# Shaping a minibinder for a bacterial YlxR domain

The target is a bacterial YlxR domain-containing protein, and the starting design is an 87-residue minibinder. Every structure and binding effect described here is computed, and none has been measured.

Target sequence: MSRKHVPIRFCVGCGKRSPKQELIRIRVDAKGSLVVGEQGEGRGAYLHNDPSCWEAFGARKGLVRSLRRSVERDVRQALVRKLAGTAKQD

Starting design: QLPPQGPDDEYLLVKSEQDGIRIINKLIRRVKAESYSFRRDGEVVYVSIKAPKLSEDEPFGEMMDLSIFQADNGNWYIHYDKNVPLQ

Here is the predicted structure of the unmutated complex.
Amino acid sequence: MSRKHVPIRFCVGCGKRSPKQELIRIRVDAKGSLVVGEQGEGRGAYLHNDPSCWEAFGARKGLVRSLRRSVERDVRQALVRKLAGTAKQD
Amino acid sequence: QLPPQGPDDEYLLVKSEQDGIRIINKLIRRVKAESYSFRRDGEVVYVSIKAPKLSEDEPFGEMMDLSIFQADNGNWYIHYDKNVPLQ
């Protein structure tokens, strides 16, 4: 049996590649907010599950090539807060 | 069979590994890649392409990741993210 194909994506926070399974998929919902989800239509972008990558992504503004649209800093920061809230526990 | 298809996954049937390489080389030229690499891991060829930035806010330029592999059904495919203009 040949070695299995592993889909690779780059992290929009740090720019490094990883297996897709190790990354969080984010997308823009109908309201223009960033949400986490493997479900839903539209383009996705990928982030490591790592606060440093969330911070790097959240500090930027403008175009996110993977999403083919601009995402303002406040929208990005809302996602970062959501991710940080989930990571605290529970 | 093909791996489970996520919302961003596209698969292009190709004749062989070499056919996949040929098609990806055409993409590299078409997007005027700043850099690219082909990396073999097992029997899979992973391809990374960096095309020029469209804006100063884009820290990485346009990043494209593809692979060439043989699926369990014996067919050869290029896997790519649907944002990659392979066709």
């Amino acid at each position: 049996m040949s070695r299995k194909h592993v889909p690779i994506r780059f992290c929009v926070g740090c720019g490094k590649r990883s297996p897709k399974q190790e990354l969080i998929r984010i997308r823009v919902d109908a309201k223009g907010s960033l949400v986490v989800g493997e479900q839903g239509e539209g383009r996705g972008a990928y982030l490591h599950n790592d606060p440093s990558c969330w911070e790097a992504f959240g500090a930027r503004k403008g175009l996110v090539r993977s999403l083919r649209r601009s995402v303002e800093r406040d929208v990005r920061q809302a996602l970062v807060r959501k991710l940080a809230g989930t990571a605290k526990q529970d | 069979q093909l791996p489970p298809q996520g919302p961003d996954d596209e698969y292009l049937l190709v004749k062989s590994e070499q056919d996949g390489i040929r098609i990806i080389n055409k993409l590299i030229r078409r997007v005027k890649a700043e850099s690219y690499s082909f990396r073999r891991d097992g029997e899979v060829v992973y391809v990374s392409i960096k095309a020029p930035k469209l804006s100063e806010d884009e820290p990485f330029g346009e990043m494209m990741d593809l692979s060439i592999f043989q699926a369990d059904n014996g067919n050869w495919y290029i896997h790519y993210d649907k944002n990659v203009p392979l066709q």

The binder lays three strands against an arginine-rich surface. Its V44, Y46, S67, F69 and H79 gather around the target's N-terminal stretch, K4 to I8, while its F60 and M63 cover a patch from target F10 to G15. Acidic side chains supply salt bridges: binder D8 to target R25, D9 to target R9 and K20, E62 to target R65, D65 to target R17, and D81 to target R9.

Each candidate carries one or more substitutions in the binder and is compared with the incumbent, the best design so far.

## Strand 4 and the outer loops

What happens with S55D/F69Y/A71E?

Prediction: This candidate is expected to bind about as well as the starting design, which remains the incumbent. In a loop, D55 rests on target L63, which serine only grazed. On strand 4, Y69 lies against target H5 as phenylalanine did, and E71 brushes target M1, where alanine had no lasting partner. The individual effects cannot be separated.

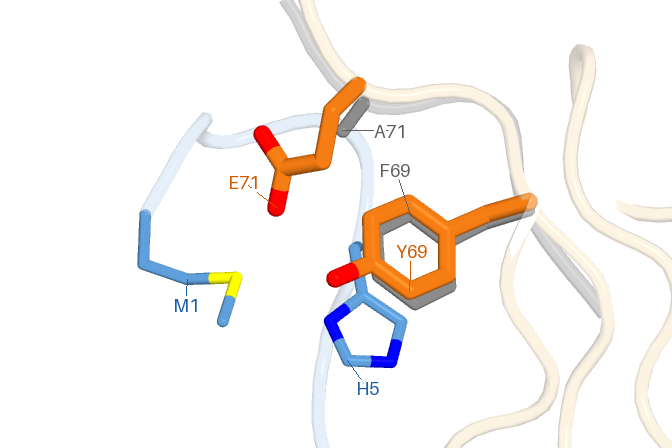
F69Y and A71E near target M1 and H5, with old side chains gray, new ones orange and target residues blue. These views use one predicted model apiece and draw its polar contacts as dashes; the text goes by what most predictions agree on, which may be fewer bonds.

What does E43D do?

Prediction: Binding is expected to stay level, so the substitution is not kept. Neither acid holds a contact with the target from this loop position, which probably explains why shortening the side chain matters little.

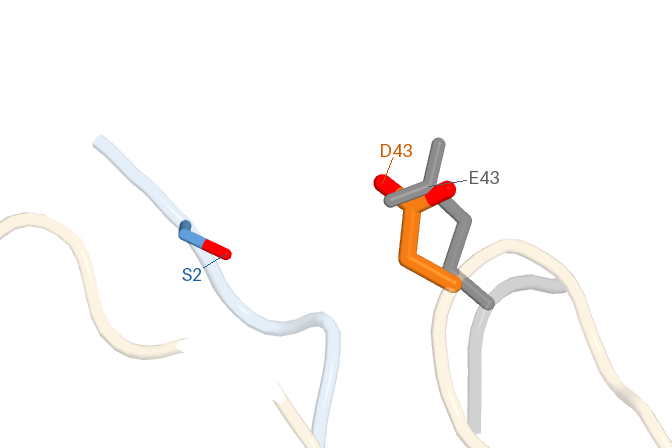
E43D shown with target S2.

How does E58R fare?

Prediction: A weaker binder is expected, and it is set aside. The loop glutamate lightly touches target L63 and R65. The arginine variant cannot be placed with confidence, so its contacts are unknown. Repulsion from target R65 is a plausible but uncertain explanation.

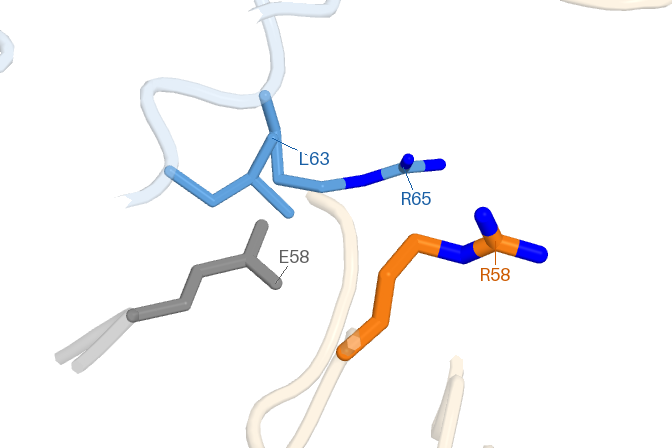
E58R near target L63 and R65, with the variant laid onto the earlier design's pose.

And what about E43N?

Prediction: No real change in binding is expected, and the starting design stays. Asparagine just reaches target R3, whereas glutamate had no regular partner. This loop position seems to tolerate losing its charge as well as some length.

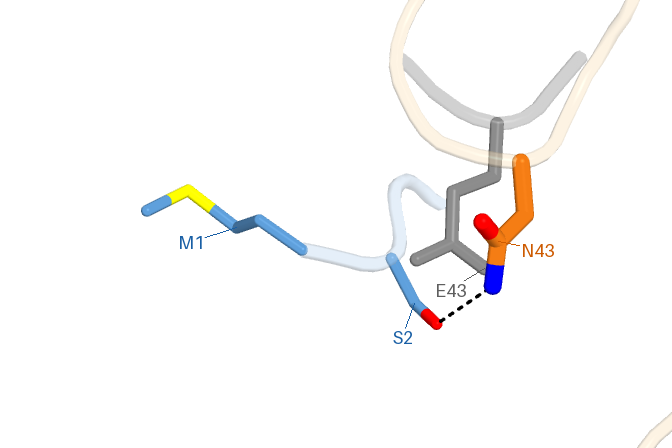
E43N shown with target M1 and S2.

## Around target H5, F10 and R43

What comes of F69L?

Prediction: The candidate is expected to be a stronger binder and becomes the incumbent. Leucine sits against target H5 from strand 4, as phenylalanine did, and now binder Y46 and S67 also press on that histidine. A smaller, nonaromatic side chain may let the neighbors close in around the ring.

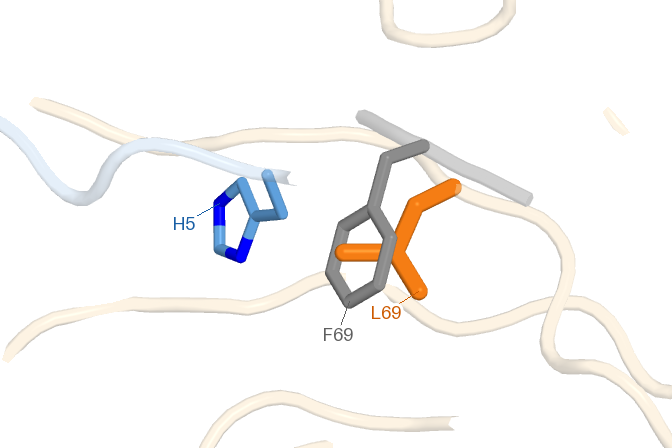
F69L beside target H5.

Does M63Q make a difference?

Prediction: It is expected to bind comparably and is not carried forward. Glutamine retains methionine's contact with target F10 from strand 4, and its amide adds a hydrogen bond to target R17. Binder F60 also reaches target F10, while binder K82 leaves target R43. The new hydrogen bond may merely offset the cost of putting a polar group against an aromatic ring.

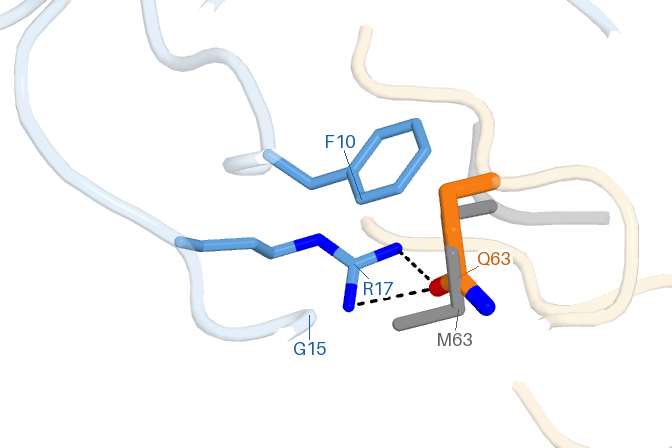
M63Q with target F10, G15 and R17.

Where does K82I lead?

Prediction: Expected binding is much the same, so lysine stays. The loop lysine lies along target R43, which isoleucine scarcely reaches. Binder P7 and D8 gain backbone hydrogen bonds to target K20 and R9 respectively, and binder N83 loses one to target R68. Lysine's contact appears to be dispensable.

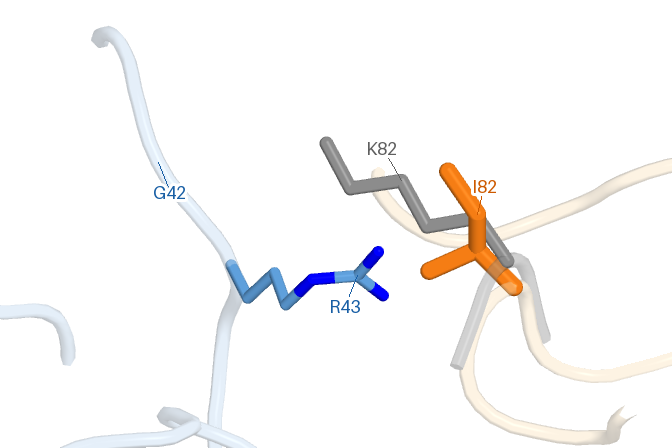
K82I next to target G42 and R43.

How does L69I compare?

Prediction: The two designs are expected to be on a par, and leucine is retained. Isoleucine meets target H5 just as leucine does. This strand 4 site seems to suit a medium aliphatic side chain, wherever it branches.

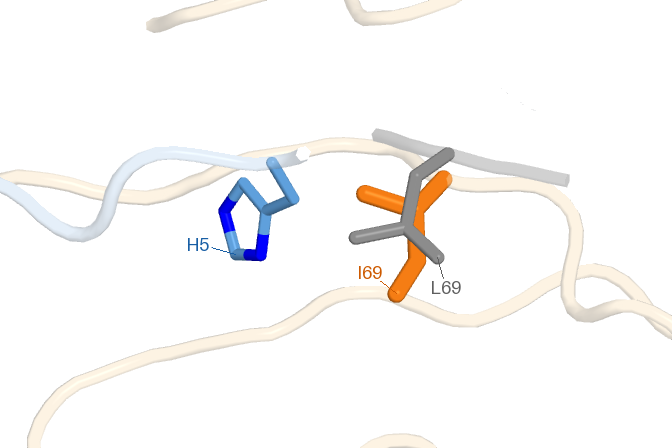
L69I beside target H5.

What is the effect of H79Y?

Prediction: A stronger binder is expected, and it takes over as the incumbent, carrying F69L/H79Y. On strand 5, tyrosine preserves histidine's packing against target H5 and P7 and adds a hydrogen bond to target R9, although binder N83 loses its backbone bond to target R68. The likely advantage is that one side chain offers both a ring for the proline and a hydroxyl that reaches the arginine.

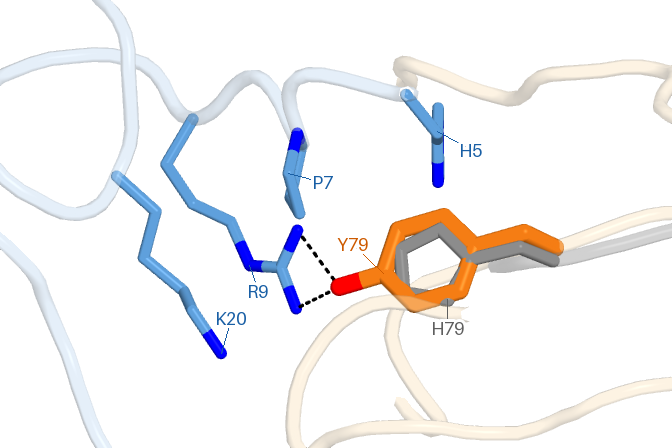
H79Y among target H5, P7, R9 and K20.

## The surface near target R65

What happens with P4D/E58S/E62F?

Prediction: This combination is expected to be a weaker binder and is dropped. D4 meets target P7, where the loop proline had no stable contact. In the incumbent, E58 rests on target L63 and hydrogen-bonds to the backbone of target R65, but serine only skims that arginine. On strand 4, F62 still lies against target R65 without glutamate's salt bridge.

Elsewhere, binder D41 loses its salt bridge to target R3, and binder N83 its hydrogen bonds to target R43 and S66. Removing two acids near an arginine is a plausible cause, though no single substitution can be blamed.

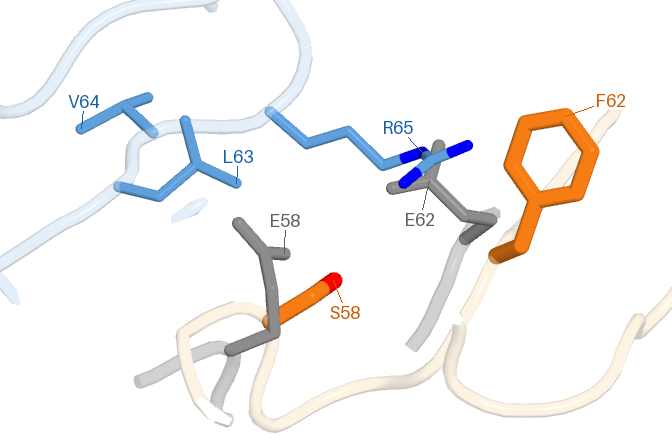
E58S and E62F near target L63, V64 and R65.

What about E62D?

Prediction: Binding is expected to hold steady, and the incumbent stands. Aspartate keeps both the packing and the salt bridge with target R65, suggesting that the flexible arginine can accommodate either acid. Binder N83 regains its backbone bond to target R68, while binder D57 leaves target G62.

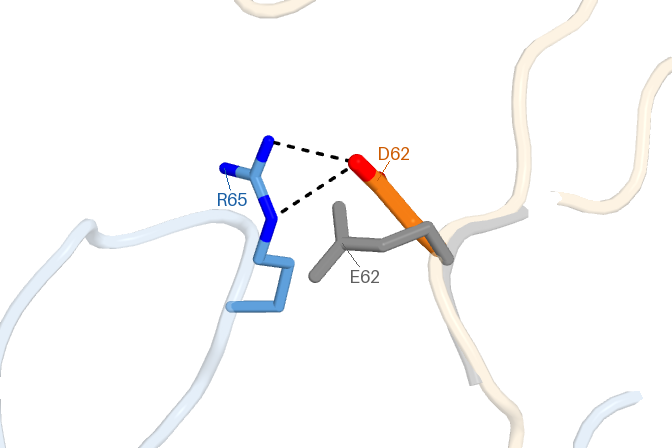
E62D beside target R65.

How does L54S turn out?

Prediction: The candidate is expected to be neither stronger nor weaker, and is not adopted. The loop leucine leans on target R65, whereas serine hydrogen-bonds to it. Binder E58 comes off target L63, and binder N83 bonds to target R68. Arginine has both a hydrocarbon stem and a polar tip, which may be why either kind of partner serves.

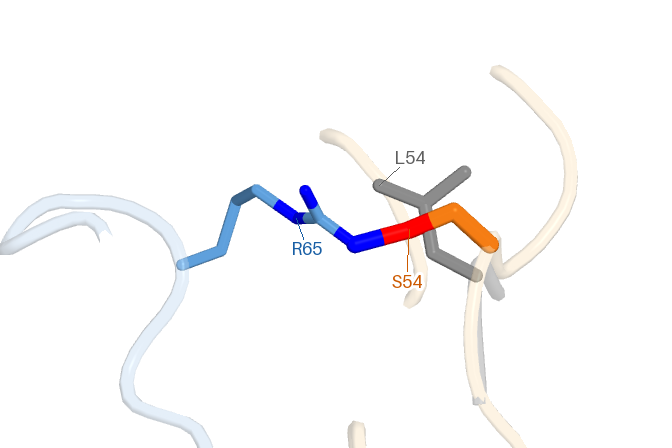
L54S beside target R65.

## Strands 3 and 5 and the surrounding loops

What does D81S do?

Prediction: It is expected to be a much weaker binder, so aspartate stays. From strand 5, D81 nestles against target R9 and forms a salt bridge, while serine hardly makes contact. Binder D57, E58 and N83 also lose packing on target G62, L63 and R43 respectively, and new backbone bonds from binder K82 and N83 do not compensate. The ion pair with target R9 looks like a major anchor.

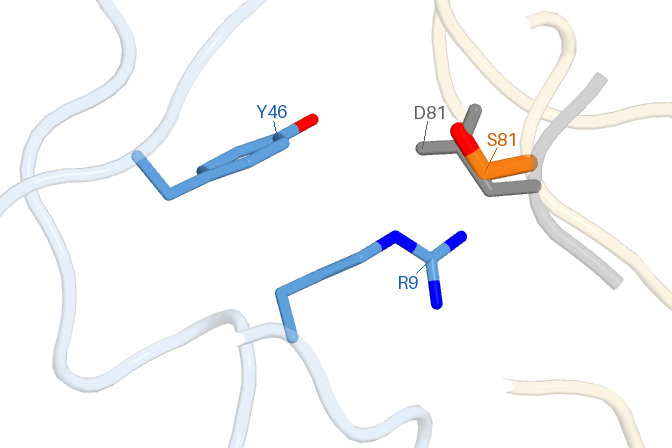
D81S with target R9 and Y46.

What follows from D57M?

Prediction: Weaker binding is expected, and the incumbent remains. The loop's contact moves from target G62 with aspartate to target K61 with methionine. Binder D41 loses its salt bridge to target R3, and binder N83 gives up target S66 while gaining a backbone bond to target R43. Losing an acid near a basic surface may matter, but the contacts offer no clear explanation.

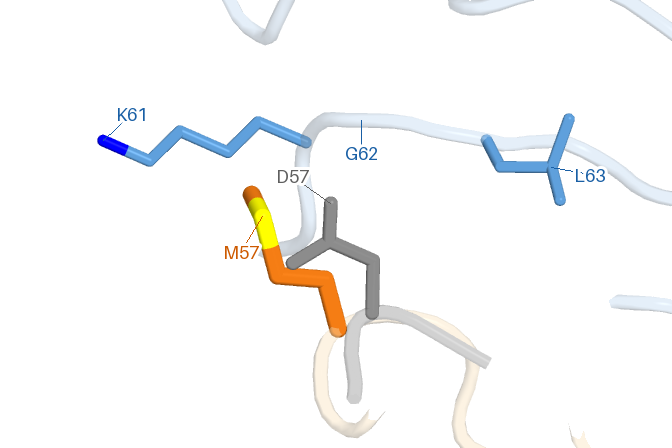
D57M near target K61, G62 and L63.

How does Y46T fare?

Prediction: A far weaker binder is expected, and it is discarded. On strand 3, the binder's tyrosine lies against target H5 and I8 and hydrogen-bonds to the backbone of target V6. Threonine loses that bond and only grazes the two side chains. The links from binder D41 to target R3 and binder Y79 to target R9 also vanish. Threonine probably lacks the surface and reach to fill this site.

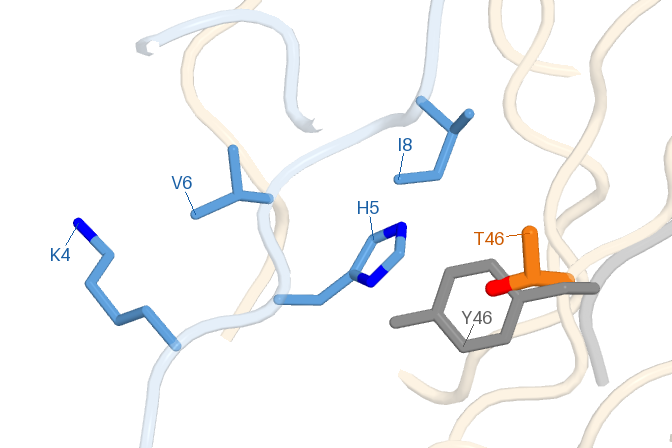
Y46T with target K4, H5, V6 and I8.

What is the result of P7Q/Y79T/K82E?

Prediction: This candidate is expected to be a much weaker binder and is not kept. The binder's loop proline sits on target R25, whereas Q7 only brushes target R25 and E38 to G40. On strand 5, T79 loses target P7 and R9 and scarcely meets target H5. In its loop, E82 trades lysine's contact with target R43 for a hydrogen bond to the backbone of target G44.

The binder also shifts position, and its D8, D41 and D57 lose links to target G44, R3 and G62 respectively. The missing tyrosine ring may contribute, but all three substitutions are entangled.

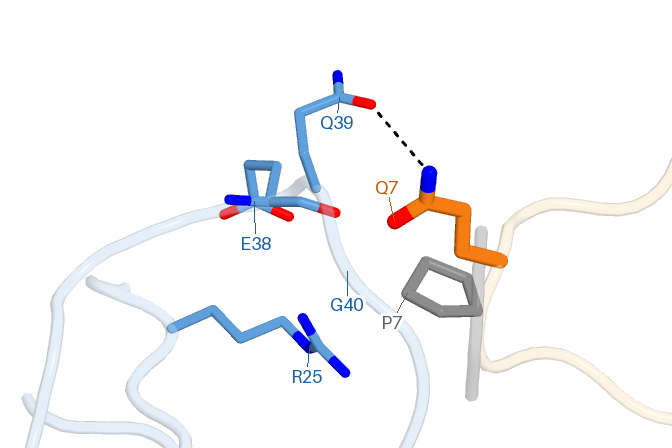
P7Q near target R25, E38, Q39 and G40.

What does Y79E do on its own?

Prediction: The candidate is expected to be a weaker binder, so tyrosine stays. Glutamate still contacts target H5 and P7 and replaces the hydrogen bond to target R9 with a salt bridge, while binder D41 loses its pairing with target R3. A narrow, charged side chain probably covers the two target rings less well, and target R9 already has acidic partners in binder D9 and D81.

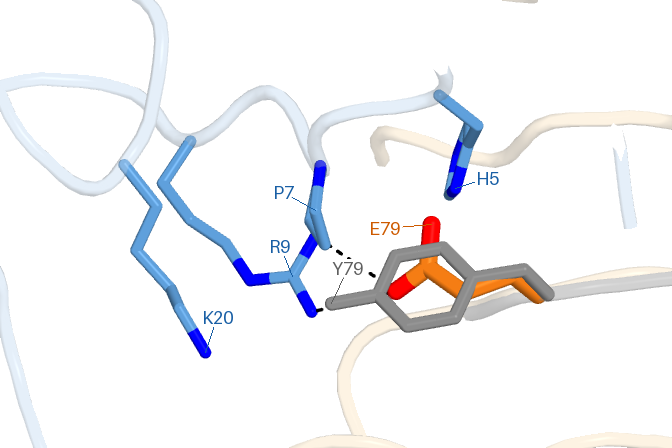
Y79E among target H5, P7, R9 and K20.

What comes of E43D/K50E/K82R?

Prediction: This set is expected to give a stronger binder, and it becomes the incumbent. D43, like the loop glutamate before it, has no lasting target contact. On strand 3, E50 forms a salt bridge with target R17, where lysine had no steady partner. In its loop, R82 replaces lysine's packing on target R43 with a close approach of like charges, normally unfavorable. Binder P7 gains target E38, while binder D41 and D57 lose target R3 and G62.

The new salt bridge is an appealing explanation, and E43D alone made no difference earlier. Still, neither K50E nor K82R is tested separately, so the gain belongs to the set.

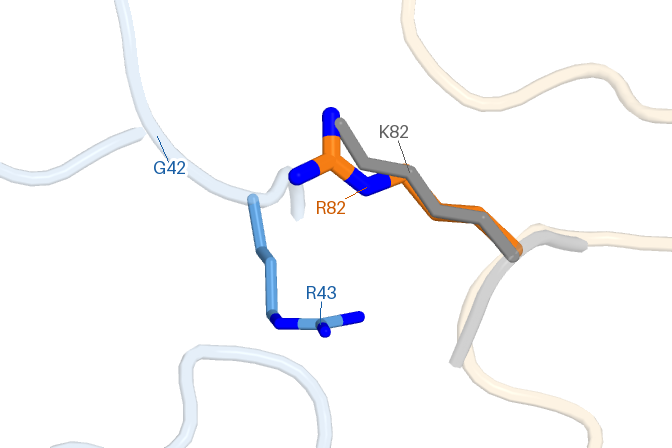
K82R next to target G42 and R43.

How does Y46R compare?

Prediction: Much weaker binding is expected, and the incumbent is unchanged. Arginine keeps the hydrogen bond to the backbone of target V6 but loses tyrosine's packing on target H5 and I8. Binder D8 gains a contact with the target's own Y46, to no net benefit. Taken with the threonine variant, this suggests that the hydrogen bond is insufficient without the ring's packing. Added positive charge may also hurt.

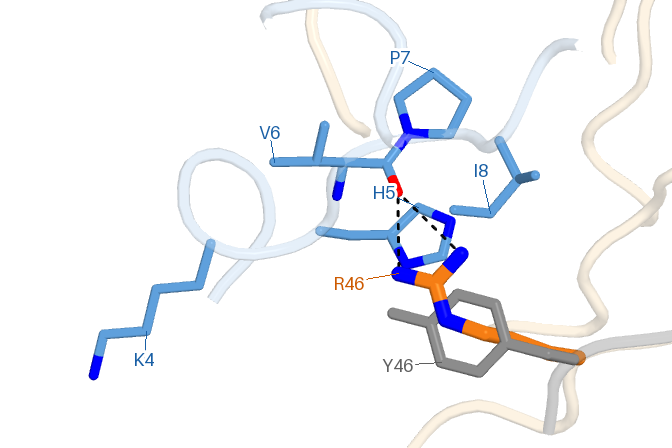
Y46R with target K4, H5, V6, P7 and I8.

## The interface as a whole

The best design carries E43D/K50E/F69L/H79Y/K82R. It is expected to be a much stronger binder than the starting design, and its interface is modelled with confidence.

Best design: QLPPQGPDDEYLLVKSEQDGIRIINKLIRRVKAESYSFRRDGDVVYVSIEAPKLSEDEPFGEMMDLSILQADNGNWYIYYDRNVPLQ

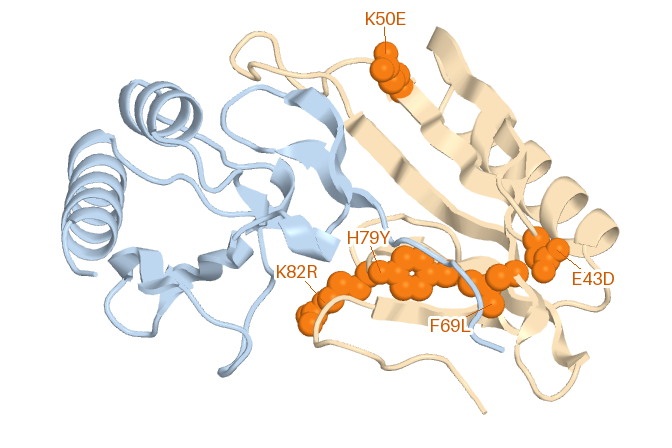
The whole final complex, with the target pale blue, the binder pale orange and side chains that differ from the start as orange spheres.

The predictions favor a close fit around the target's H5 to R9 stretch. That means tyrosines at binder positions 46 and 79, each combining ring packing with a hydrogen bond, leucine or isoleucine at 69, and aspartate at 81 to pair with target R9.

Around this core, the favored design meets basic residues with acids. Binder E50 and D65 face target R17, and binder E58 and E62 face target R65, with aspartate serving equally well at 62. Binder D8 and D9 engage target R25, R9 and K20, and binder F60 covers the patch around target F10, although these three positions, like 65, are never varied. Binder positions 43, 54, 63 and 82 tolerate some change.

The predictions argue against threonine or arginine at binder position 46, serine at 81, arginine at 58 and methionine at 57. Even on this basic target, an extra acid is not always welcome: at binder position 79, the models prefer an aromatic ring with a hydrogen bond to another salt bridge.